# A minibinder against the Staphylococcus hominis NDxxF motif lipoprotein

A lone methionine marks this site on the NDxxF motif lipoprotein of Staphylococcus hominis, on a mostly helical surface it shares with phenylalanines, tyrosines and polar side chains. The binder was a helical protein of 92 residues. All structures and effects described here were computed, so each verdict reflects a prediction and none an assay.

The target, possibly one domain of the full protein: MHYLYKNELKKLNSLTEMNDKNDSNFSDFIQNNNLPNGYKDGVFKTKDYITTSNQYLNKLNTQIQKVNKNSNSDNLSTKDIDKINSINEQYKKDVNGKKQKEVETFLKDKNIKTKAFN

The starting binder: MSYIDKMERFLKIVNRFAEKKSKEEIEEAIELLYSVARATNPEDQEKAYRALAEALGLSEEDYETLKELGEEDKMAVVLMGLAALFGGLSNQ

A model of the two together, with the target as the first chain:
Amino acid sequence: MHYLYKNELKKLNSLTEMNDKNDSNFSDFIQNNNLPNGYKDGVFKTKDYITTSNQYLNKLNTQIQKVNKNSNSDNLSTKDIDKINSINEQYKKDVNGKKQKEVETFLKDKNIKTKAFN
Amino acid sequence: MSYIDKMERFLKIVNRFAEKKSKEEIEEAIELLYSVARATNPEDQEKAYRALAEALGLSEEDYETLKELGEEDKMAVVLMGLAALFGGLSNQ
Repeated sequence: MHYLYKNELKKLNSLTEMNDKNDSNFSDFIQNNNLPNGYKDGVFKTKDYITTSNQYLNKLNTQIQKVNKNSNSDNLSTKDIDKINSINEQYKKDVNGKKQKEVETFLKDKNIKTKAFN
Repeated sequence: MSYIDKMERFLKIVNRFAEKKSKEEIEEAIELLYSVARATNPEDQEKAYRALAEALGLSEEDYETLKELGEEDKMAVVLMGLAALFGGLSNQ
């Protein structure tokens, strides 16, 4: 079974590089600006979501590169493919299930708007 | 298009926007991402996506891609977009 294509790997590399840069710049923004005390927890939860998402995205990128390499040399194993599925399942649990919900609640609070960050 | 393709295309556009636009235009885009996050019905959701697309200068094709991406994972669109735009403000 072959889930990988070279164009998607290129896009994955581009996405991970942008997200890592954006995450770093977001950290700089948080460090260099005064956050209202009532908003600090929500902002740090948002940062945690972004950082954790990028860690899983980078794990996925690394594993897909390994699978592509092994596929090209006829060394592809079900273990390598199963690890992709494992990374996706853990991402669903940690990021989409838990962290996303916490941040969604924060963003939907009527008292937390862009004005609060100014 | 895959999720990765759609998100990569979206963030390319947002990063380019943040490099070229004024602080005020970046802040407006941030407000529009908040509007996307807060929308609770399909009509408000469509209105929020349309406003965001207009602010970012999206083609019709990129607007449709944004909506498809949002249907797959709206909060990822919002949060990754916010990281890009706040990151852009840090570099102003």

Every replacement was made in the binder, and each mutant was compared with its parent, the best design up to that point.

## Helix 1 and the surface around target F26

I4S changed an isoleucine near the start of helix 1 that rested against target K11 and L12. The replacement was expected to weaken binding severely. The mutant could not be placed reliably on the target. Serine is small and polar, and probably could not cover the leucine and the lysine's carbon chain as isoleucine had.

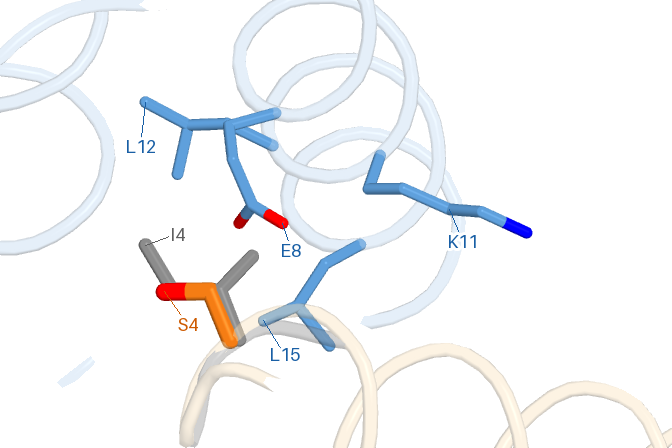
I4S laid onto the parent's pose near target E8, K11, L12 and L15, with the old side chain gray, the new one orange and target residues blue. Here and below, any dashes link polar atoms that lie close in one sampled model; a bond that most other predictions lack is treated as absent in the text.

A83Y enlarged a helix 5 alanine that sat against target F26 and I50. Under A83Y, predicted affinity fell steeply, and no dependable pose emerged. A space that suited a methyl group may have been too tight for a phenol ring.

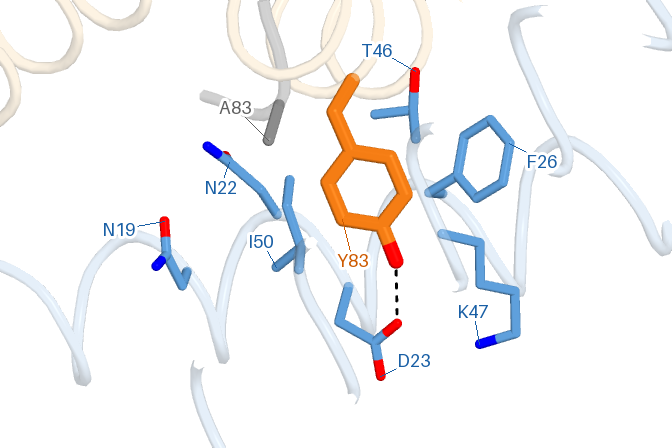
A83Y with target N19, N22, F26 and I50.

E8W, L11V and E27N came together. In helix 1, binder E8 had a salt bridge to target K11, a hydrogen bond to S14 and contact with L15 and M18, while binder L11 also met M18. E27, in helix 2, only grazed target N118. In this mutant the predicted interaction was greatly weakened. The arrangement of the complex was uncertain, and no single replacement could be blamed from this result.

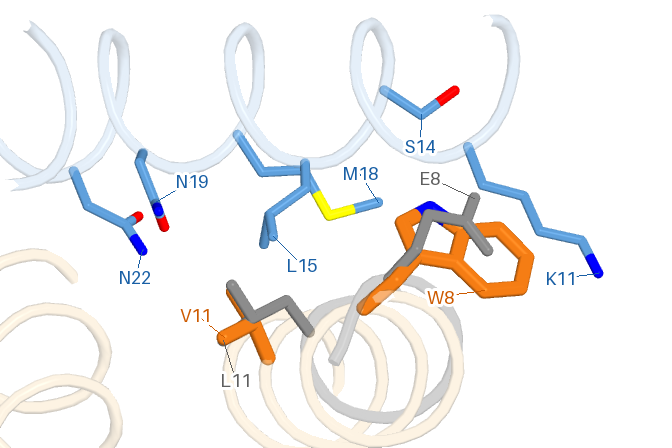
E8W and L11V with target K11, S14, L15 and M18.

E8W was then made alone, again removing the glutamate that lay across target K11, S14, L15 and M18. With it applied, modelled binding weakened, though less than in the triple mutant. There was still no trustworthy pose. The indole may have fitted this surface poorly, and the comparison suggested that L11V, E27N or both had added to the earlier loss.

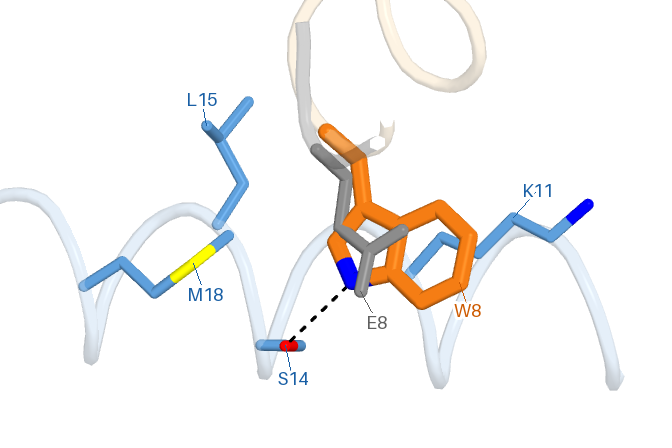
E8W with target K11, S14, L15 and M18.

The next mutant combined D5S, E27D and A83K. D5 had leaned on target K11, E27 had brushed N118, and A83 had met F26 and I50. The set appeared to hurt predicted binding. S5 hydrogen-bonded to target E8 and K11, and D27 had no lasting partner. K83 stayed against F26 and I50 while adding hydrogen bonds to N19 and a salt bridge to D23, but binder A37 lost target L107. These gains did not explain the decline, although crowding at position 83 would agree with A83Y.

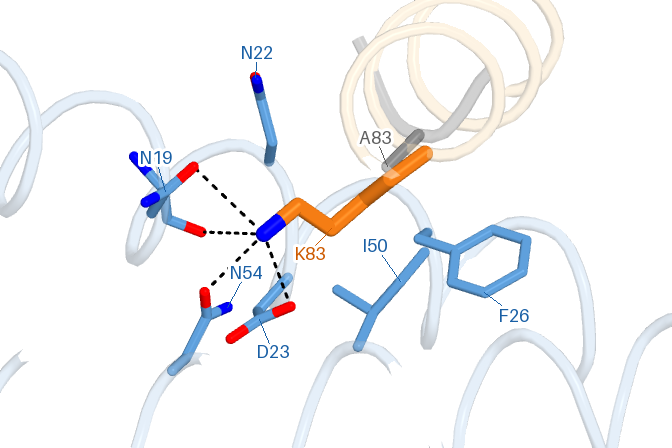
A83K with target N19, N22, D23, F26 and I50.

## Helix 5, its preceding loop and target M18

M80K replaced a helix 5 methionine that lay against target I50. It was expected to improve binding greatly, and the mutant became the parent. K80 hydrogen-bonded to target S53 and N54. Elsewhere, binder F86 gained target T114 and A37 lost L107. Lysine probably suited the spot because its long chain could deliver an amine to polar groups that methionine had left unpaired.

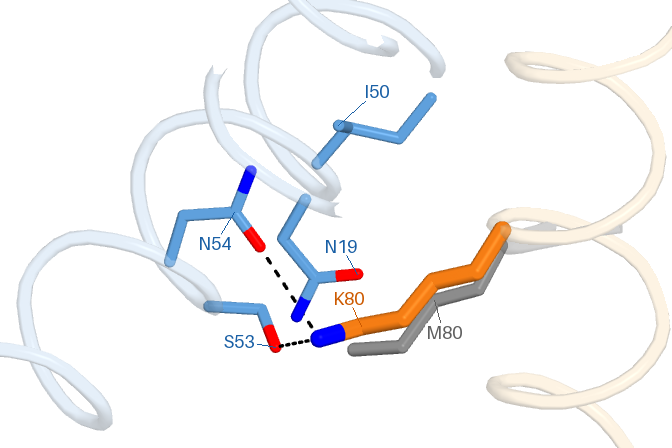
M80K with target N19, I50, S53 and N54.

D73Q changed an aspartate in the loop before helix 5 that made only glancing contact with target Y91, N96 and Q100. Under D73Q, computed affinity dropped sharply, and the pose became unreliable. Such faint contacts did not account for so large a loss. Aspartate often stabilizes turns and helix starts, so its role may have been partly within the binder.

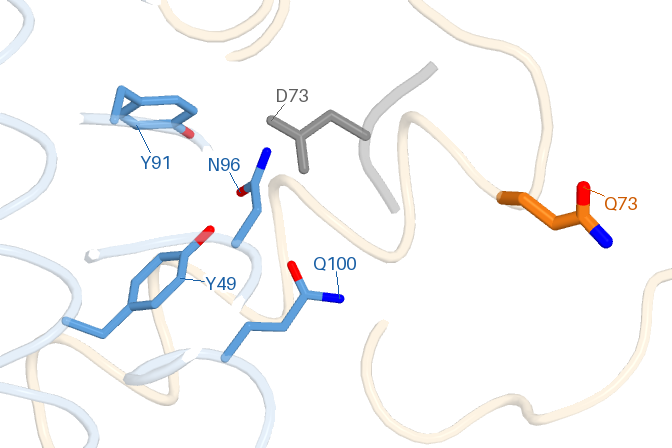
D73Q laid onto the parent's pose near target Y49, Y91, N96 and Q100.

E8Y, E27D and A76E were introduced together. Binder E8 still bridged to target K11 and lay along S14, L15 and M18. In this parent E27 hydrogen-bonded to target T114, and the backbone of A76, in helix 5, to Y49. In the mutant the predicted interaction was strengthened, and all three replacements were carried forward.

Y8 gave up the polar bonds but still covered target S14, L15 and M18. D27 kept T114, and E76 kept the backbone bond while adding a hydrogen bond to target Y91. Binder E31 and D73 gained hydrogen bonds to target N111 and N96, respectively, while binder K12 left M18. Both the ring and the added polar links may have helped, but none of the three was tested alone.

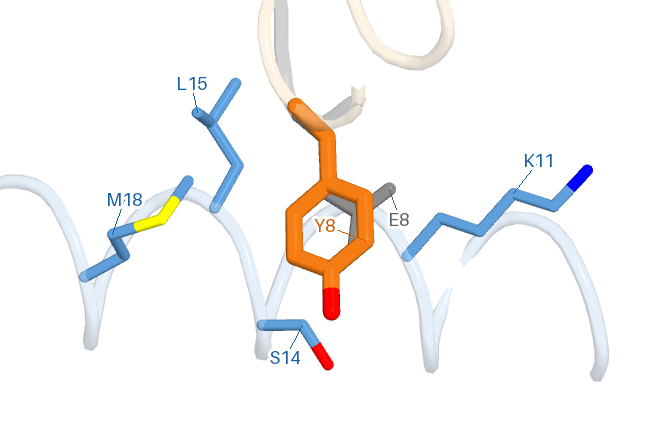
E8Y with target K11, S14, L15 and M18.

## The surfaces at target L15, N96 and F29

M7Q, L11M and S90N altered both ends of the binder. M7 had touched target L15 and L11 had touched M18, while S90 lay against F29 and hydrogen-bonded to the backbone of N25. With these applied, modelled binding weakened greatly. Q7 stayed on target L15, M11 spread over L15, M18, N19 and N22, and N90 traded the N25 bond for one to N32. Binder Y8 lost target L15, and the hydrogen bonds from binder N15 to N22 and from E31 to N111 disappeared. The new side chains may have disturbed the fit of their neighbors, though their separate effects were unresolved.

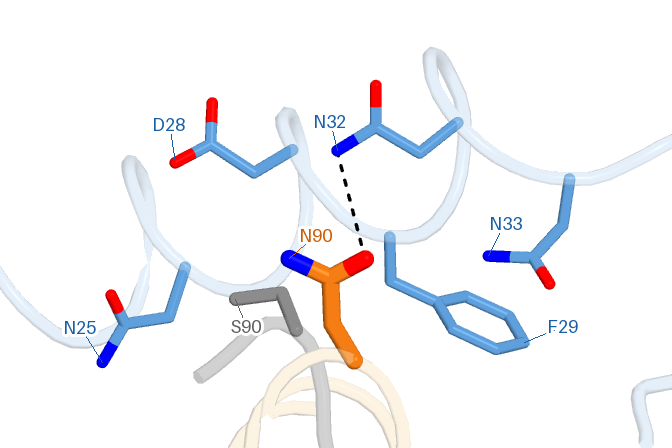
S90N with target N25, D28, F29 and N32.

D73Q was tried again in the current parent, where D73 hydrogen-bonded to target N96. Here too it appeared to hurt predicted binding badly, leaving no credible pose. The same result in two backgrounds suggested that a longer, neutral amide could not stand in for this aspartate, whether or not the parent had the N96 bond.

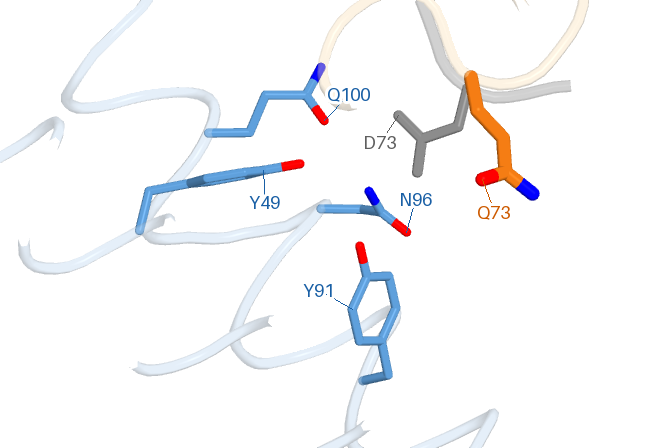
D73Q laid onto the parent's pose near target Y49, Y91, N96 and Q100.

F86L changed a helix 5 phenylalanine nestled among target F26, F29, I112 and T114. It was expected to weaken binding severely. The binder's position could no longer be assigned with confidence. Leucine is also hydrophobic, so the loss probably reflected the size and flat shape of a ring that met both target phenylalanines.

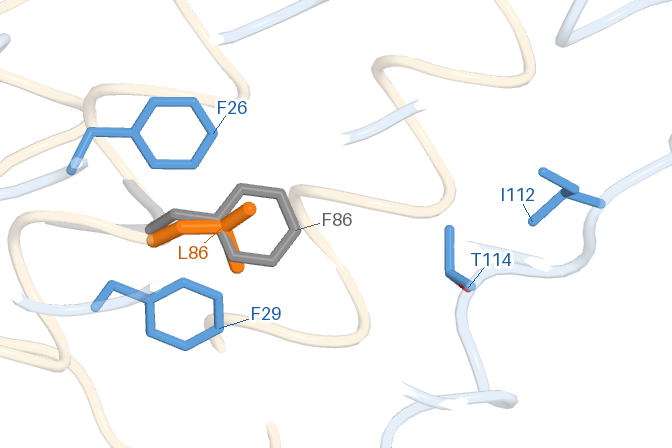
F86L with target F26, F29, I112 and T114.

## Helix 5 beside target Y49

K23E, T65V and L79A formed the next mutant. K23, in helix 2, had skimmed target T114 and N118, T65 in helix 4 had no regular target partner, and L79 lay against Y49 and V103. Under this combination, predicted affinity went down steeply. Neither E23 nor V65 engaged the target consistently. A79 touched Y49 and I50 but no longer V103, which binder M75 now met. Binder D27 lost target T114 and Y8 lost L15, suggesting a disturbance across the interface.

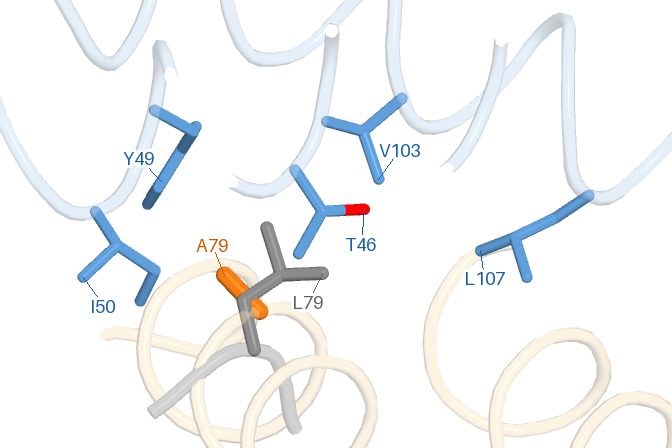
L79A with target T46, Y49, I50, V103 and L107.

L79A alone shortened the same leucine between target Y49 and V103. In this mutant the computed interaction was weakened, though less severely. A79 again met Y49 and I50 without reaching V103, and binder D27 and E31 lost target T114 and N111. Alanine probably left a hydrophobic space underfilled. The milder loss implied that K23E, T65V or both had carried a cost despite making little target contact.

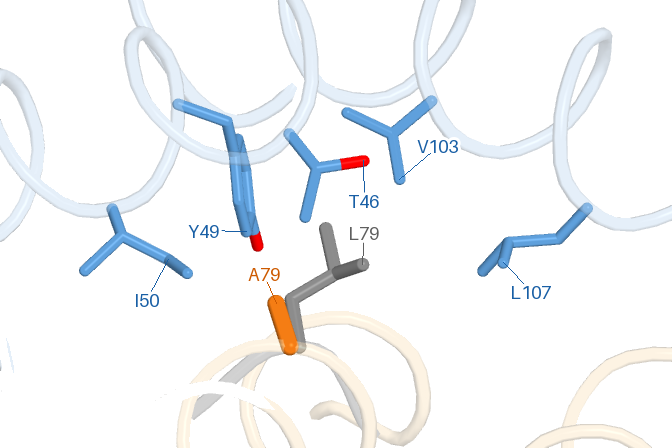
L79A with target T46, Y49, I50, V103 and L107.

K80F replaced the lysine that hydrogen-bonded to target S53 and N54. With it applied, modelled binding weakened greatly. F80 lay against target N19, Y49, I50 and S53 but could form neither bond. Binder Y34 also lost target I112, and E31 lost N111. Both methionine and phenylalanine had now fared far worse than lysine, which suggested that polar pairing mattered more here than hydrophobic coverage.

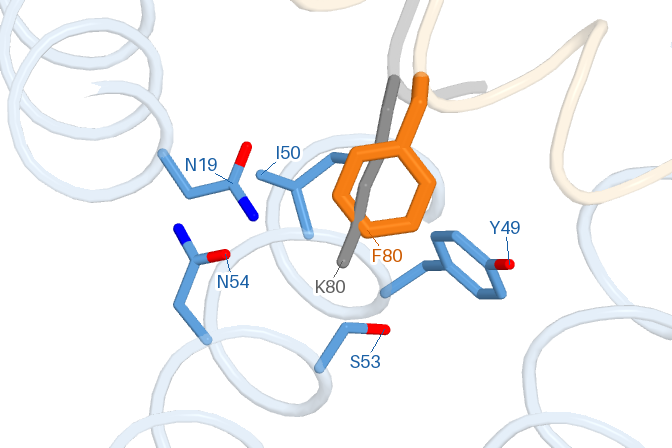
K80F with target N19, Y49, I50, S53 and N54.

## Helices 1, 2 and 5 and the loop at target N96

Y8L, R38F and L79P touched three helices. Y8 had covered target S14, L15 and M18, and L79 had met Y49 and V103. R38, in helix 2, had hydrogen-bonded to target N111 and the backbone of L107. The trio appeared to hurt predicted binding badly, and the binder shifted on the target. L8 kept the tyrosine's partners and added K11, F38 lay along L107, K108, N111 and I112 without hydrogen bonds, and P79 lost V103. Proline may have distorted helix 5, and losing the arginine's bonds may also have counted, but the effects could not be separated.

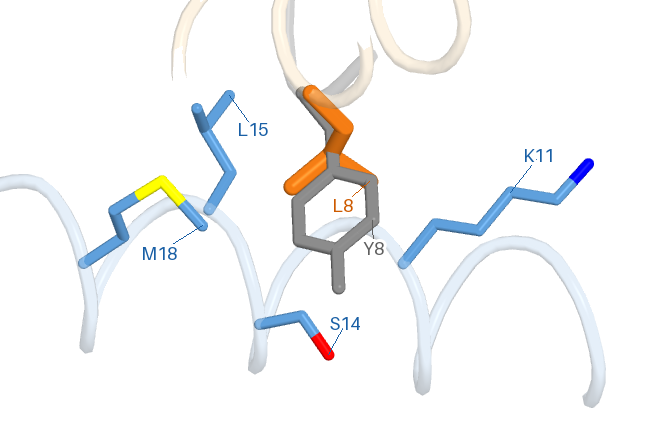
Y8L with target K11, S14, L15 and M18.

L11F, D73N and A84P were made together. Binder L11 had rested on target M18, D73 had hydrogen-bonded to N96, and A84 in helix 5 had scarcely reached N22. The combination was expected to weaken binding severely, and it gave no reliable pose. A bulkier ring, a lost charge and a proline within a helix were all plausible causes.

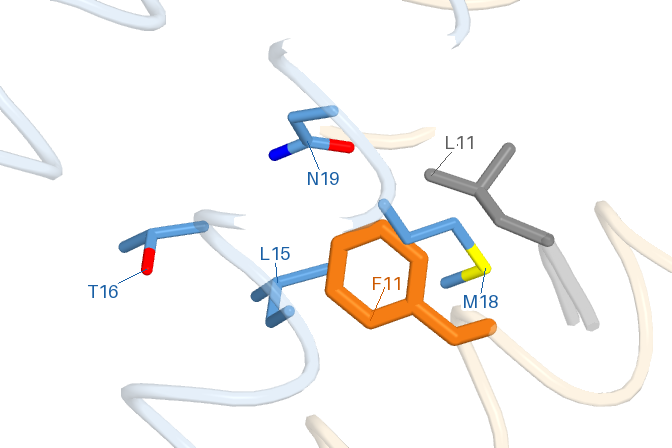
L11F laid onto the parent's pose near target L15, T16, M18 and N19.

D73E lengthened the aspartate bonded to target N96 by one methylene while keeping its charge. Under D73E, predicted affinity fell sharply, and the placement was again uncertain. Negative charge alone was evidently insufficient. Together with D73Q, this pointed to a need for aspartate's short reach, possibly to shape the loop.

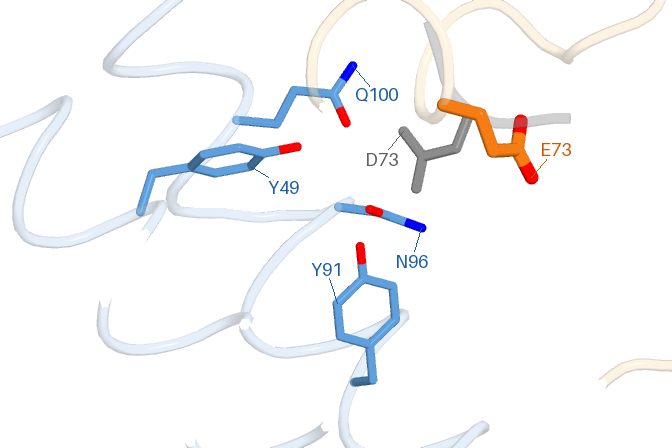
D73E with target Y49, Y91, N96 and Q100.

## The whole interface

The best design carried E8Y, E27D, A76E and M80K. Its predicted binding was far better than that of the starting binder, and its interface was modelled with confidence.

Its sequence: MSYIDKMYRFLKIVNRFAEKKSKEEIDEAIELLYSVARATNPEDQEKAYRALAEALGLSEEDYETLKELGEEDKMEVVLKGLAALFGGLSNQ

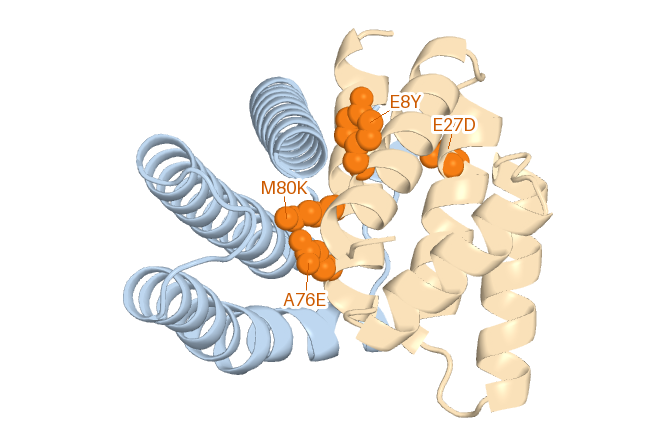
The final complex, with the target pale blue, the binder pale orange and side chains that differ from the start as orange spheres.

The predictions favored a hydrophobic spine along binder helix 5, with each side chain sized to its space: leucine at 79 against target Y49 and V103, alanine at 83 against F26 and I50, and phenylalanine at 86 beside F26 and F29. In helix 1, they favored isoleucine at 4 against target L12 and L15. M7, Y8 and L11 covered target L15 and M18, although the evidence for those three came from combined replacements.

Among polar positions, the clearest preferences were lysine at 80, reaching target S53 and N54, and aspartate at 73, beside N96. Binder E76 at target Y91, and D27, E31, Y34 and R38 along the target stretch from L107 to T114, completed the favored interface with less direct support.

The predictions argued against shrinking positions 4, 79 or 86, enlarging 83, placing tryptophan at 8, making 80 hydrophobic or lengthening 73. Helical prolines appeared only in mutants that fared badly, though never alone. Touching more target residues was no guarantee of stronger predicted binding, which tended to follow a close match in side-chain size and polarity.